# Mutations in a nanobody designed against a DUF1987 protein

The target was a DUF1987 domain-containing protein from a Betaproteobacteria bacterium. The site lay mostly on β-strands, where charged side chains surrounded a few hydrophobic ones. All structures and binding effects came from computation, not experiment.

Target sequence: MKDLFIDATERTPAVRFRAESCELSLEGESYPEDVAAFYGDVIPVLESWSESDAVRIHVLVRLIYINSSSMKALYRIFDILDNGRELGKTVSIRWCYLVDDDVMQELGEDFKDRFPDLDLFLEVVE

Starting nanobody: QVQLQESGGGLVQAGGSLRLSCAASGNIFSYGLQGWYRQAPGKEREFVAAIFGESHTDYADSVKGRFTISRDNAKNTVYLQMNSLKPEDTAVYYCASQFSEYWGQGTQVTVSS

Modelled complex:
Amino acid sequence: MKDLFIDATERTPAVRFRAESCELSLEGESYPEDVAAFYGDVIPVLESWSESDAVRIHVLVRLIYINSSSMKALYRIFDILDNGRELGKTVSIRWCYLVDDDVMQELGEDFKDRFPDLDLFLEVVE
Amino acid sequence: QVQLQESGGGLVQAGGSLRLSCAASGNIFSYGLQGWYRQAPGKEREFVAAIFGESHTDYADSVKGRFTISRDNAKNTVYLQMNSLKPEDTAVYYCASQFSEYWGQGTQVTVSS
């Protein structure tokens, strides 16, 4: 597995993956001009993690906006994580949302309902 | 720039206890991971424990039930309580923050039989 560090832009989140510690974060806003190009750099890293002998991953999701095309990519990311959990890996996901952000709170609840076996916990932040 | 300082290591007999502390210069009680790793001589560094947010924790199988990670946001400090120590726990213990980008210098823990 290799590290992945992508700086945030106005339209894309910061993405950080550290292979040594198996930590992934997505922070910021996601409405890239080319969703497939952006997430095409991210998804293979998680597929490699899922196929590896790694026994855990810790994930932070702290998005303040996400468009519908990015949602498909996020569902794919969560599906890869859930497949890893089904194979016996420990997967922990922290979904952070701002106290006034009902949209991101509801989205986190939707992911929790869609992936009920993932250890996804929602945390309000100020 | 966050600087991390481990303390609380030392020599202890098997079955004993130690409490490690990790103090930070900067705000590390954010939403990210706070964790402990260890490296025994001749081995790769391995995961010990992590805390997400206030109370979500994860532990390596080898330490479950014996070690407890906690944090004190007012003191900007993360703790590792180590009970029922075994010689196999002998290592340099490192704290890490923000996806392991910030590492301390390490504190030696030696468990004698």
């Amino acid at each position: 597995m290799k590290d992945l560090f992508i700086d945030a832009t106005e339209r894309t989140p910061a993405v950080r993956f550290r292979a040594e510690s198996c930590e992934l974060s997505l922070e910021g806003e996601s409405y890239p001009e080319d969703v497939a190009a952006f997430y095409g750099d991210v998804i293979p890293v998680l597929e490699s993690w899922s196929e590896s002998d790694a026994v855990r991953i810790h994930v932070l999701v702290r998005l303040i906006y996400i468009n519908s095309s990015s949602m498909k990519a996020l569902y794919r990311i969560f599906d890869i994580l859930d497949n890893g959990r089904e194979l016996g890996k420990t997967v922990s996901i922290r979904w952070c949302y701002l106290v006034d952000d009902d949209v991101m709170q509801e989205l986190g609840e939707d992911f929790k309902d869609r992936f009920p076996d993932l250890d996804l916990f929602l945390e309000v932040v100020e | 720039q966050v600087q991390l300082q481990e303390s609380g290591g030392g020599l202890v007999q098997a079955g004993g206890s130690l409490r490690l502390s990790c103090a930070a210069s900067g705000n590390i009680f954010s939403y990210g991971l706070q964790g402990w790793y260890r490296q025994a001589p001749g081995k790769e560094r391995e995961f010990v424990a992590a805390i997400f947010g206030e109370s979500h924790t994860d532990y390596a199988d080898s330490v479950k039930g014996r070690f407890t990670i906690s944090r004190d946001n007012a003191k900007n400090t993360v703790y590792l309580q180590m009970n029922s120590l075994k010689p196999e726990d002998t290592a340099v213990y490192y704290c890490a923050s923000q996806f392991s980008e910030y590492w301390g210098q390490g504190t030696q823990v030696t468990v004698s039989s």

Residues were numbered sequentially along each chain, without an antibody numbering scheme. All mutations were in the binder, and each mutant was built from and compared with the baseline, the best design up to that point.

## 1. G32F, G53D and F99D

The predicted outcome of G32F, G53D and F99D was a large loss of binding, with no reliable pose. Binder F99, in CDR3, had rested on target E23, L24, S25 and L60, while its backbone hydrogen-bonded to target R18 and E23. Aspartate may have suited this partly acidic surface poorly, although replacing the glycines, both near target R94, could also have strained CDR1 and CDR2.

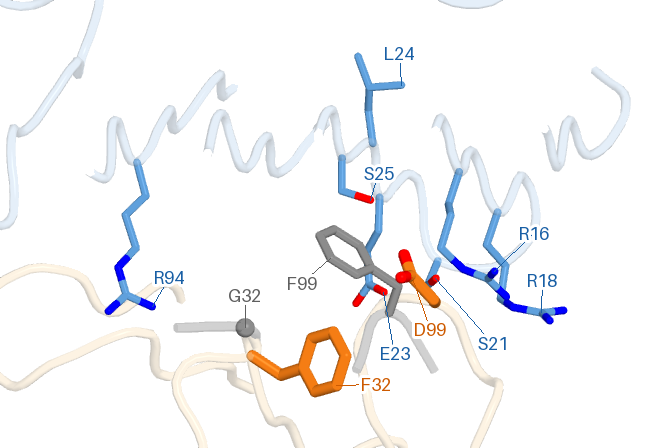
F99D and G32F overlaid on the earlier pose near target E23, L24, S25 and R94, with old side chains gray, new ones orange and target residues blue. Here and below, any dashes link polar atoms that lie close in one sampled model; a bond that most other predictions lack is treated as absent in the text.

## 2. F99R and S100H

In the presence of F99R and S100H, predicted binding appeared greatly diminished, and the binder could not be placed with confidence. The mutant lacked both the ring of F99 and the hydroxyl of S100, which had bonded to target S21. Either loss could have unseated CDR3.

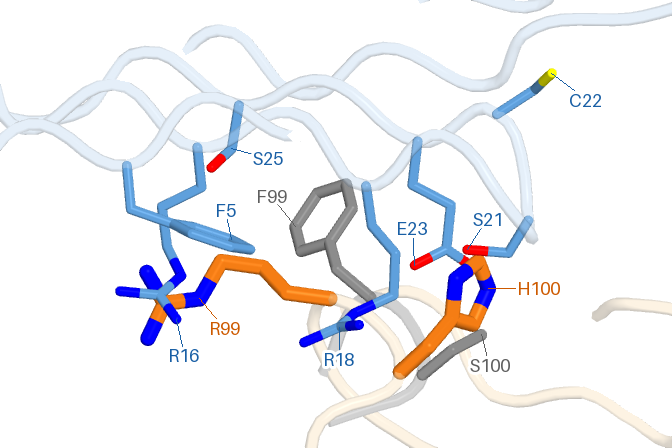
F99R and S100H overlaid on the earlier pose near target R18, S21, E23 and S25.

## 3. L33I, D58A and Y59W

The L33I, D58A and Y59W substitutions sharply reduced predicted affinity and left no dependable pose. Binder D58, in CDR2, had formed a salt bridge with target R56 and a hydrogen bond with target H58, neither of which alanine could supply. However, binder L33 had packed against target E23 and H58, and the binder's Y59 backbone had bonded to target R56, so the cause remained unresolved.

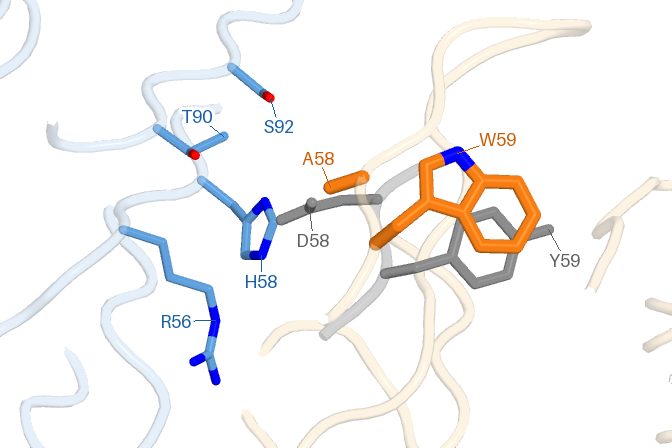
D58A and Y59W with target R56, H58, T90 and S92.

## 4. S55D

Our model suggested that S55D enhanced recognition of the target. Neither serine nor aspartate made a stable target contact at this CDR2 position, so the contacts did not explain the gain. S55D was carried into the baseline.

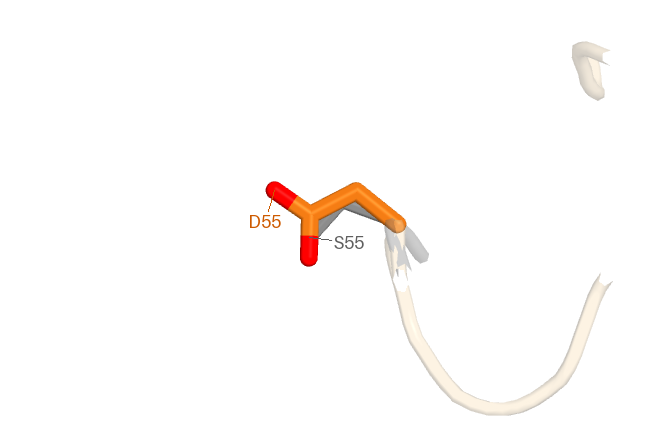
S55D, with no target residue close enough to be drawn.

## 5. L33M

L33M gave a worse predicted binder and was dropped. Like leucine, methionine lay against target E23 and H58. Nearby, binder F99 and S100 gained contacts with target F17 and R18, respectively, while binder D58 lost its packing on target H58. The longer side chain may have disturbed its neighbors without adding useful contact itself.

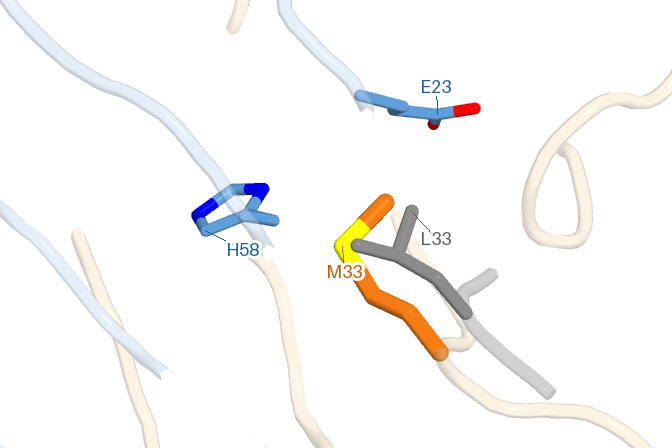
L33M with target E23 and H58.

## 6. G32T, D58S and S100R

When G32T, D58S and S100R were examined, predicted binding was greatly diminished and no credible pose emerged. Serine at position 58 could not preserve the salt bridge to target R56. The other mutations enlarged residues that had only grazed the target in this baseline, binder G32 at R94 and binder S100 at S21 and E23, so crowding was also possible.

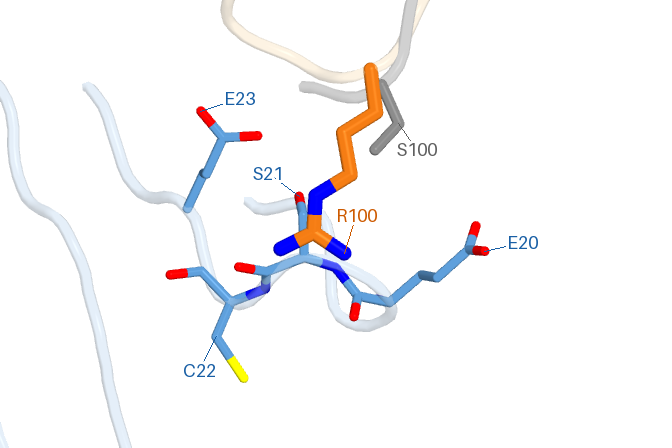
S100R overlaid on the earlier pose near target E20, S21 and E23.

## 7. L33Y and F99D

The computed outcome of L33Y and F99D was a loss of binding, with a shifted pose. Binder Y33 hydrogen-bonded to target E23, and binder F29 came to lie on target L60 and R62. However, binder D99 gave up the phenylalanine's broad packing and approached the like-charged target E27, and hydrogen bonds from binder Y31 to target R94 and binder H56 to target D119 disappeared. These costs probably outweighed the new contacts.

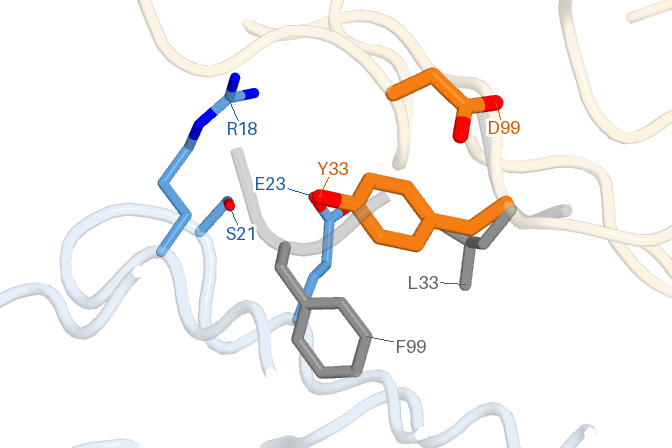
F99D and L33Y near target R18, S21 and E23, with the old binder overlaid on the new pose.

## 8. L33V, Y59D and Q98N

With L33V, Y59D and Q98N, binding appeared much weaker in the prediction, and the pose was uncertain. Valine shortened the side chain facing target E23 and H58, while aspartate added charge where the binder's backbone had met target R56. Binder Q98, in CDR3, had only brushed target E23 and L60. No single mutation clearly accounted for the loss.

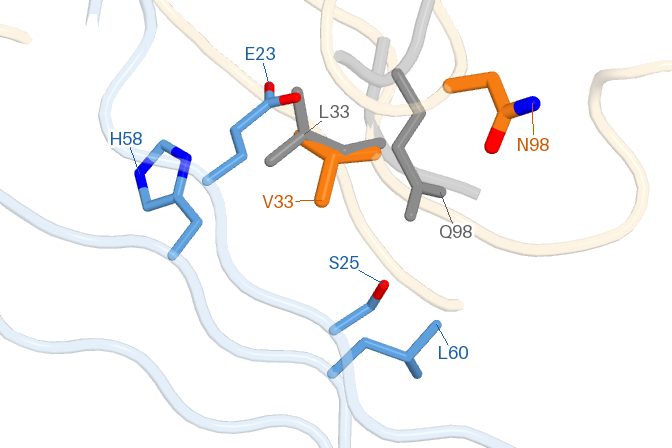
L33V and Q98N with target E23, S25, H58 and L60.

## 9. L33M, Q98N and S100G

The L33M, Q98N and S100G substitutions greatly reduced modeled affinity, leaving no trustworthy pose. L33M alone had cost less, which implicated the added CDR3 mutations. Both replaced residues had made only light contact around target E23, so a change in loop shape or flexibility was a plausible cause.

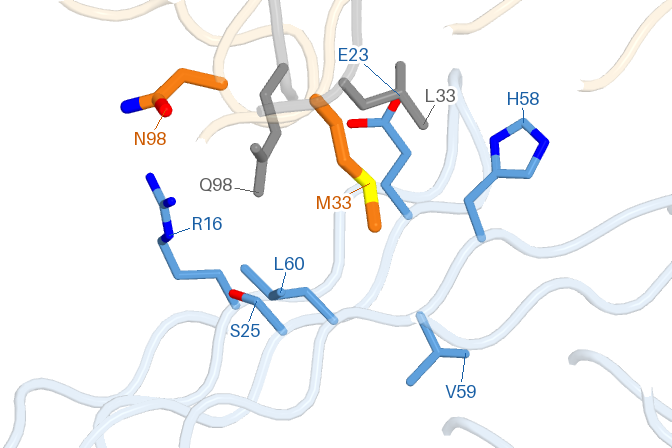
L33M and Q98N with target E23, S25, H58 and L60.

## 10. L33Q, H56L and D58Y

Our model suggested that L33Q, H56L and D58Y severely hindered recognition, with no convincing pose. Binder H56 had hydrogen-bonded to target D119 and packed on target F121, and leucine could offer only the packing. Tyrosine removed the charge that paired with target R56, while glutamine made position 33 polar. Their effects could not be separated.

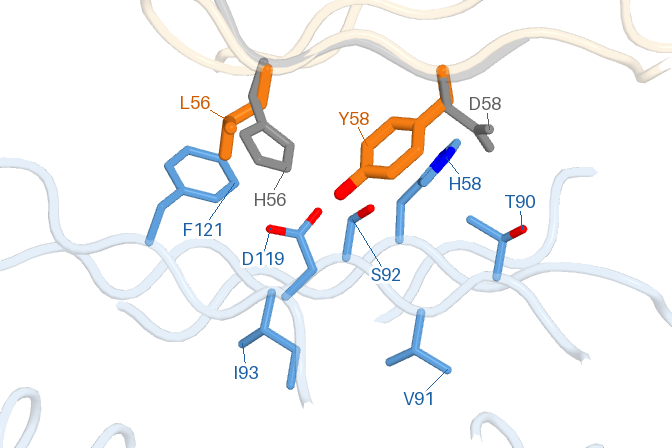
D58Y and H56L overlaid on the earlier pose near target H58, S92, D119 and F121.

## 11. F52L and E54P

F52L with E54P gave a better predicted binder, and both joined the baseline. In CDR2, binder L52 kept the contact with target H58 but gave up those the phenylalanine had made with target S92 and F121. Binder P54 packed against target E123, which the glutamate had hardly reached. Removing a like charge and stiffening the loop may have helped, although neither mutation was tested alone.

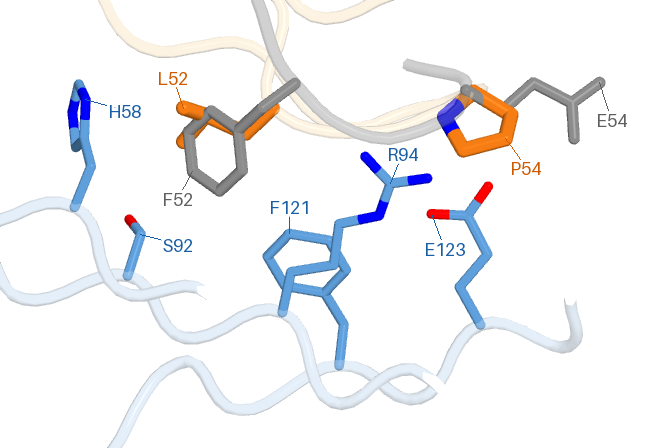
F52L and E54P with target H58, S92, F121 and E123.

## 12. H56K and Q98R

When H56K and Q98R were examined, computed binding fell steeply and the pose became unreliable. In this baseline, binder H56 lay on target F121, and binder Q98 hydrogen-bonded to target E23 and H58. The long, positively charged replacements may have fitted poorly, even with acidic E23 at hand.

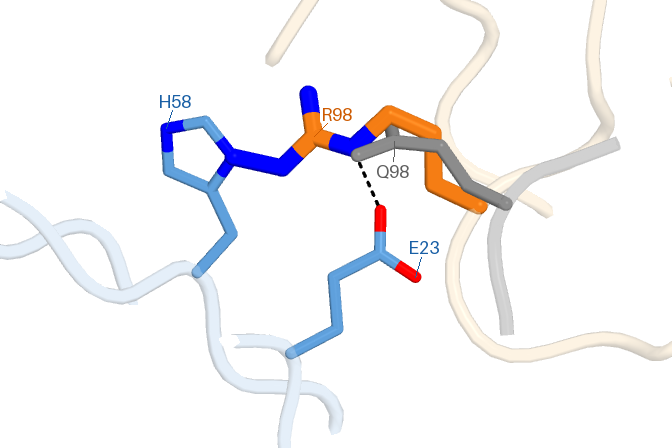
Q98R with target E23 and H58.

## 13. L33G

The predicted outcome of L33G was no real change in binding, and the baseline was retained. Binder L33 had by now settled against target R94, whereas glycine made no lasting contact. The leucine's packing therefore seemed dispensable in this background.

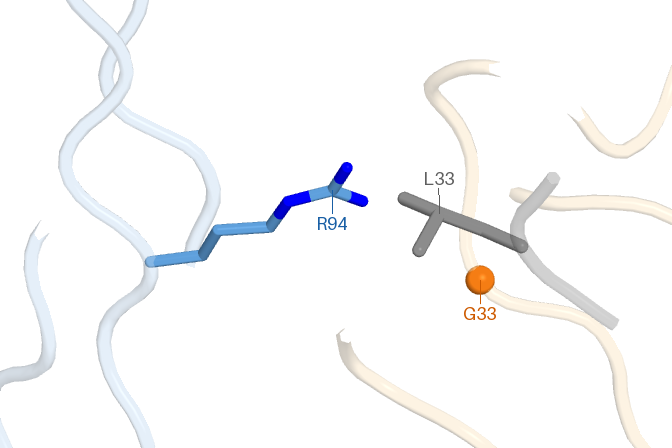
L33G with target R94.

## 14. G32R, L33G and Q98D

In the presence of G32R, L33G and Q98D, predicted binding appeared enhanced, and all three were carried forward. Binder R32 reached from CDR1 to form a salt bridge with target E27, despite the nearby positive charge of target R62. Binder G33 and D98 made no persistent contacts, so the glutamine's hydrogen bonds were lost. Binder S100 gained side-chain and backbone bonds to target E23, while binder F99 lost its backbone bond there.

Because L33G alone had been neutral, the gain probably arose from the other mutations or from the combination. The salt bridge was a plausible contributor but was not isolated.

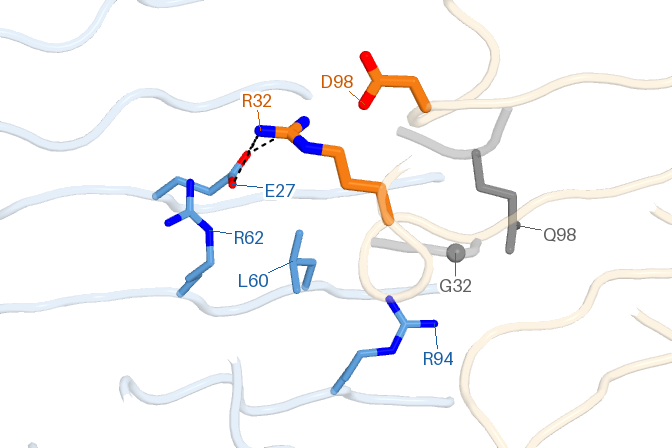
G32R and Q98D near target E27, L60, R62 and R94, with the old binder overlaid on the new pose.

## 15. S100R

The S100R substitution greatly reduced predicted affinity. Binder S100 had hydrogen-bonded to target S21 and E23, whereas arginine lay along target E20 and S21 and formed a salt bridge with E20. In turn, the binder's framework lost the R45 salt bridge to E20 and the Y37 contact with S21, and binder Y31 left target L60. The arginine seemed to displace existing interactions as well as sacrificing the serine's bonds.

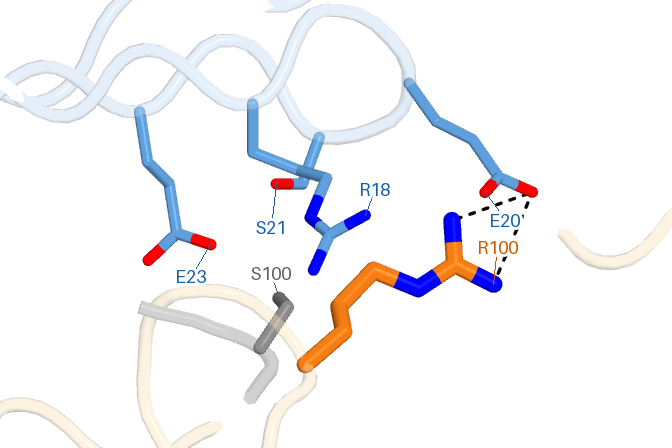
S100R with target R18, E20, S21 and E23.

## 16. R32G, G33L and D98N

Our model suggested that R32G, G33L and D98N strongly hindered recognition. Binder G32 made a backbone bond to target R94, binder L33 packed on target E23 and H58, and binder N98 just reached target R16. These contacts apparently did not compensate for losing the salt bridge to target E27, although removing the charge at position 98 could also have mattered.

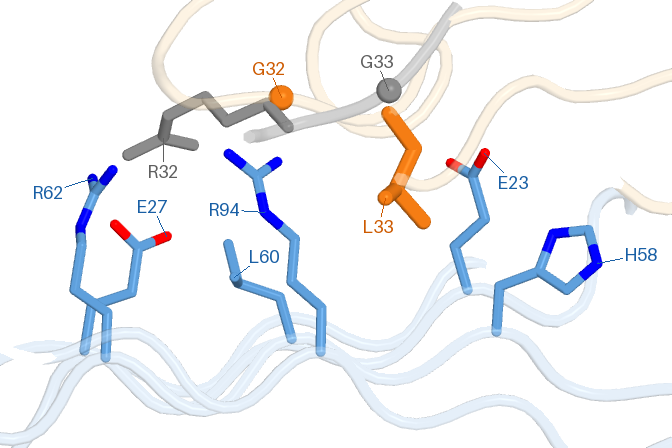
R32G and G33L with target E23, E27, H58, R62 and R94.

## 17. L52I, Y59L and E101Y

L52I, Y59L and E101Y gave a worse predicted binder. Binder I52 added packing on target S92 and F121 but lacked the leucine's backbone bond to target R94, which now bonded to the backbone of binder S30. Binder L59 lost a faint contact with target R56, and binder Y101 only skimmed target R16 and R18. As in mutant 11, wider contact at position 52 did not accompany the better design, though other mutations confounded both comparisons.

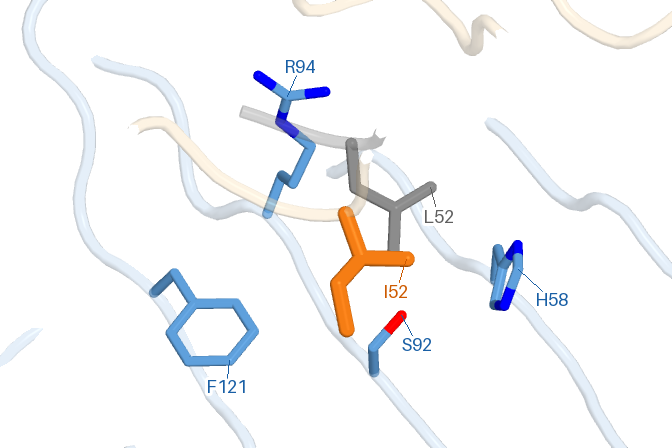
L52I with target H58, S92, R94 and F121.

## 18. S100I

When S100I was examined, predicted binding was diminished. Isoleucine lost the serine's hydrogen bonds to target S21 and E23 and made only glancing contact with target R18. Together with S100R, this suggested that the position favored a small side chain able to hydrogen-bond.

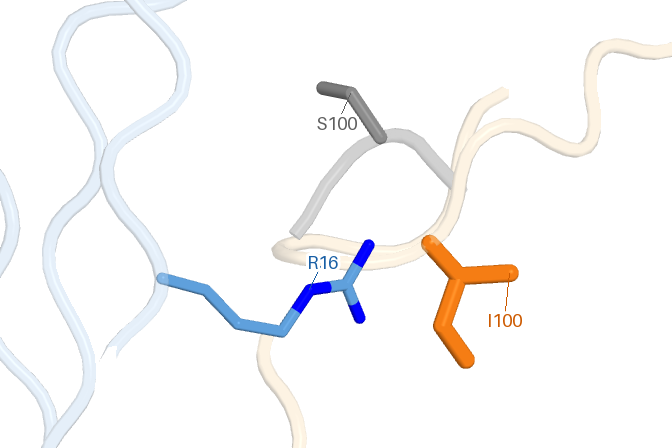
S100I near target R16, with the old binder overlaid on the new pose.

## 19. S30T, Y31E and S100Y

The modeled outcome of S30T, Y31E and S100Y was a large loss of binding. In CDR1, binder Y31 had covered target L60, R62, C96 and V125. Glutamate kept only the V125 contact and the backbone bond to target R94, which binder T30 also touched lightly. Binder Y100 lost the serine's hydrogen bonds. A new salt bridge from binder E101 to target R18 did not appear to offset these losses.

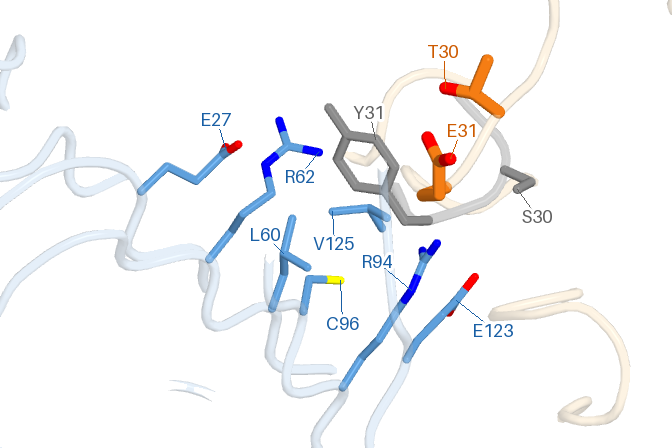
Y31E and S30T with target L60, R62, R94, C96 and V125.

## The best design and the target's preferences

Mutant 14 was the best design, carrying G32R, L33G, F52L, E54P, S55D and Q98D. Its interface was modeled with confidence, and its predicted binding far exceeded that of the starting nanobody.

Final sequence: QVQLQESGGGLVQAGGSLRLSCAASGNIFSYRGQGWYRQAPGKEREFVAAILGPDHTDYADSVKGRFTISRDNAKNTVYLQMNSLKPEDTAVYYCASDFSEYWGQGTQVTVSS

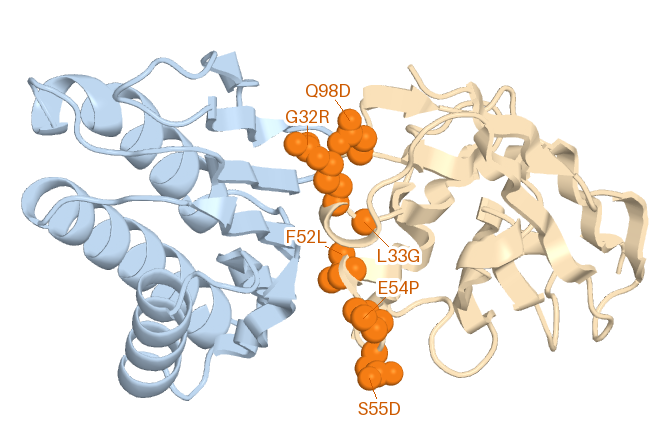
The final complex, with the target pale blue, the binder pale orange and side chains that differ from the start shown as orange spheres.

The predictions favored aromatic packing flanked by well-placed charges. Binder Y31 covered target L60, R62, C96 and V125, and binder F99 covered target E23, L24, S25 and L60. Salt bridges joined binder R32 to target E27, binder D58 to target R56, and binder R45 to target E20. Framework residues Y37 and F47 added packing, the first on target S21 and the second on target R56 and H58. Every mutant that replaced binder Y31, H56, D58 or F99 fared worse, although always alongside other mutations.

The clearest predicted preference was for serine at binder position 100, bonding to target S21 and E23. In CDR2, the favored combination was L52 on target H58, P54 on target E123 and H56 on target F121, together with D55, whose benefit the contacts left unexplained. Glycine sufficed at position 33, and aspartate at position 98 was accommodated without stable target contact. The predictions argued against bulk at position 100, charge in place of Y31 or F99, removal of the D58 carboxylate, and new salt bridges made at the expense of existing contacts.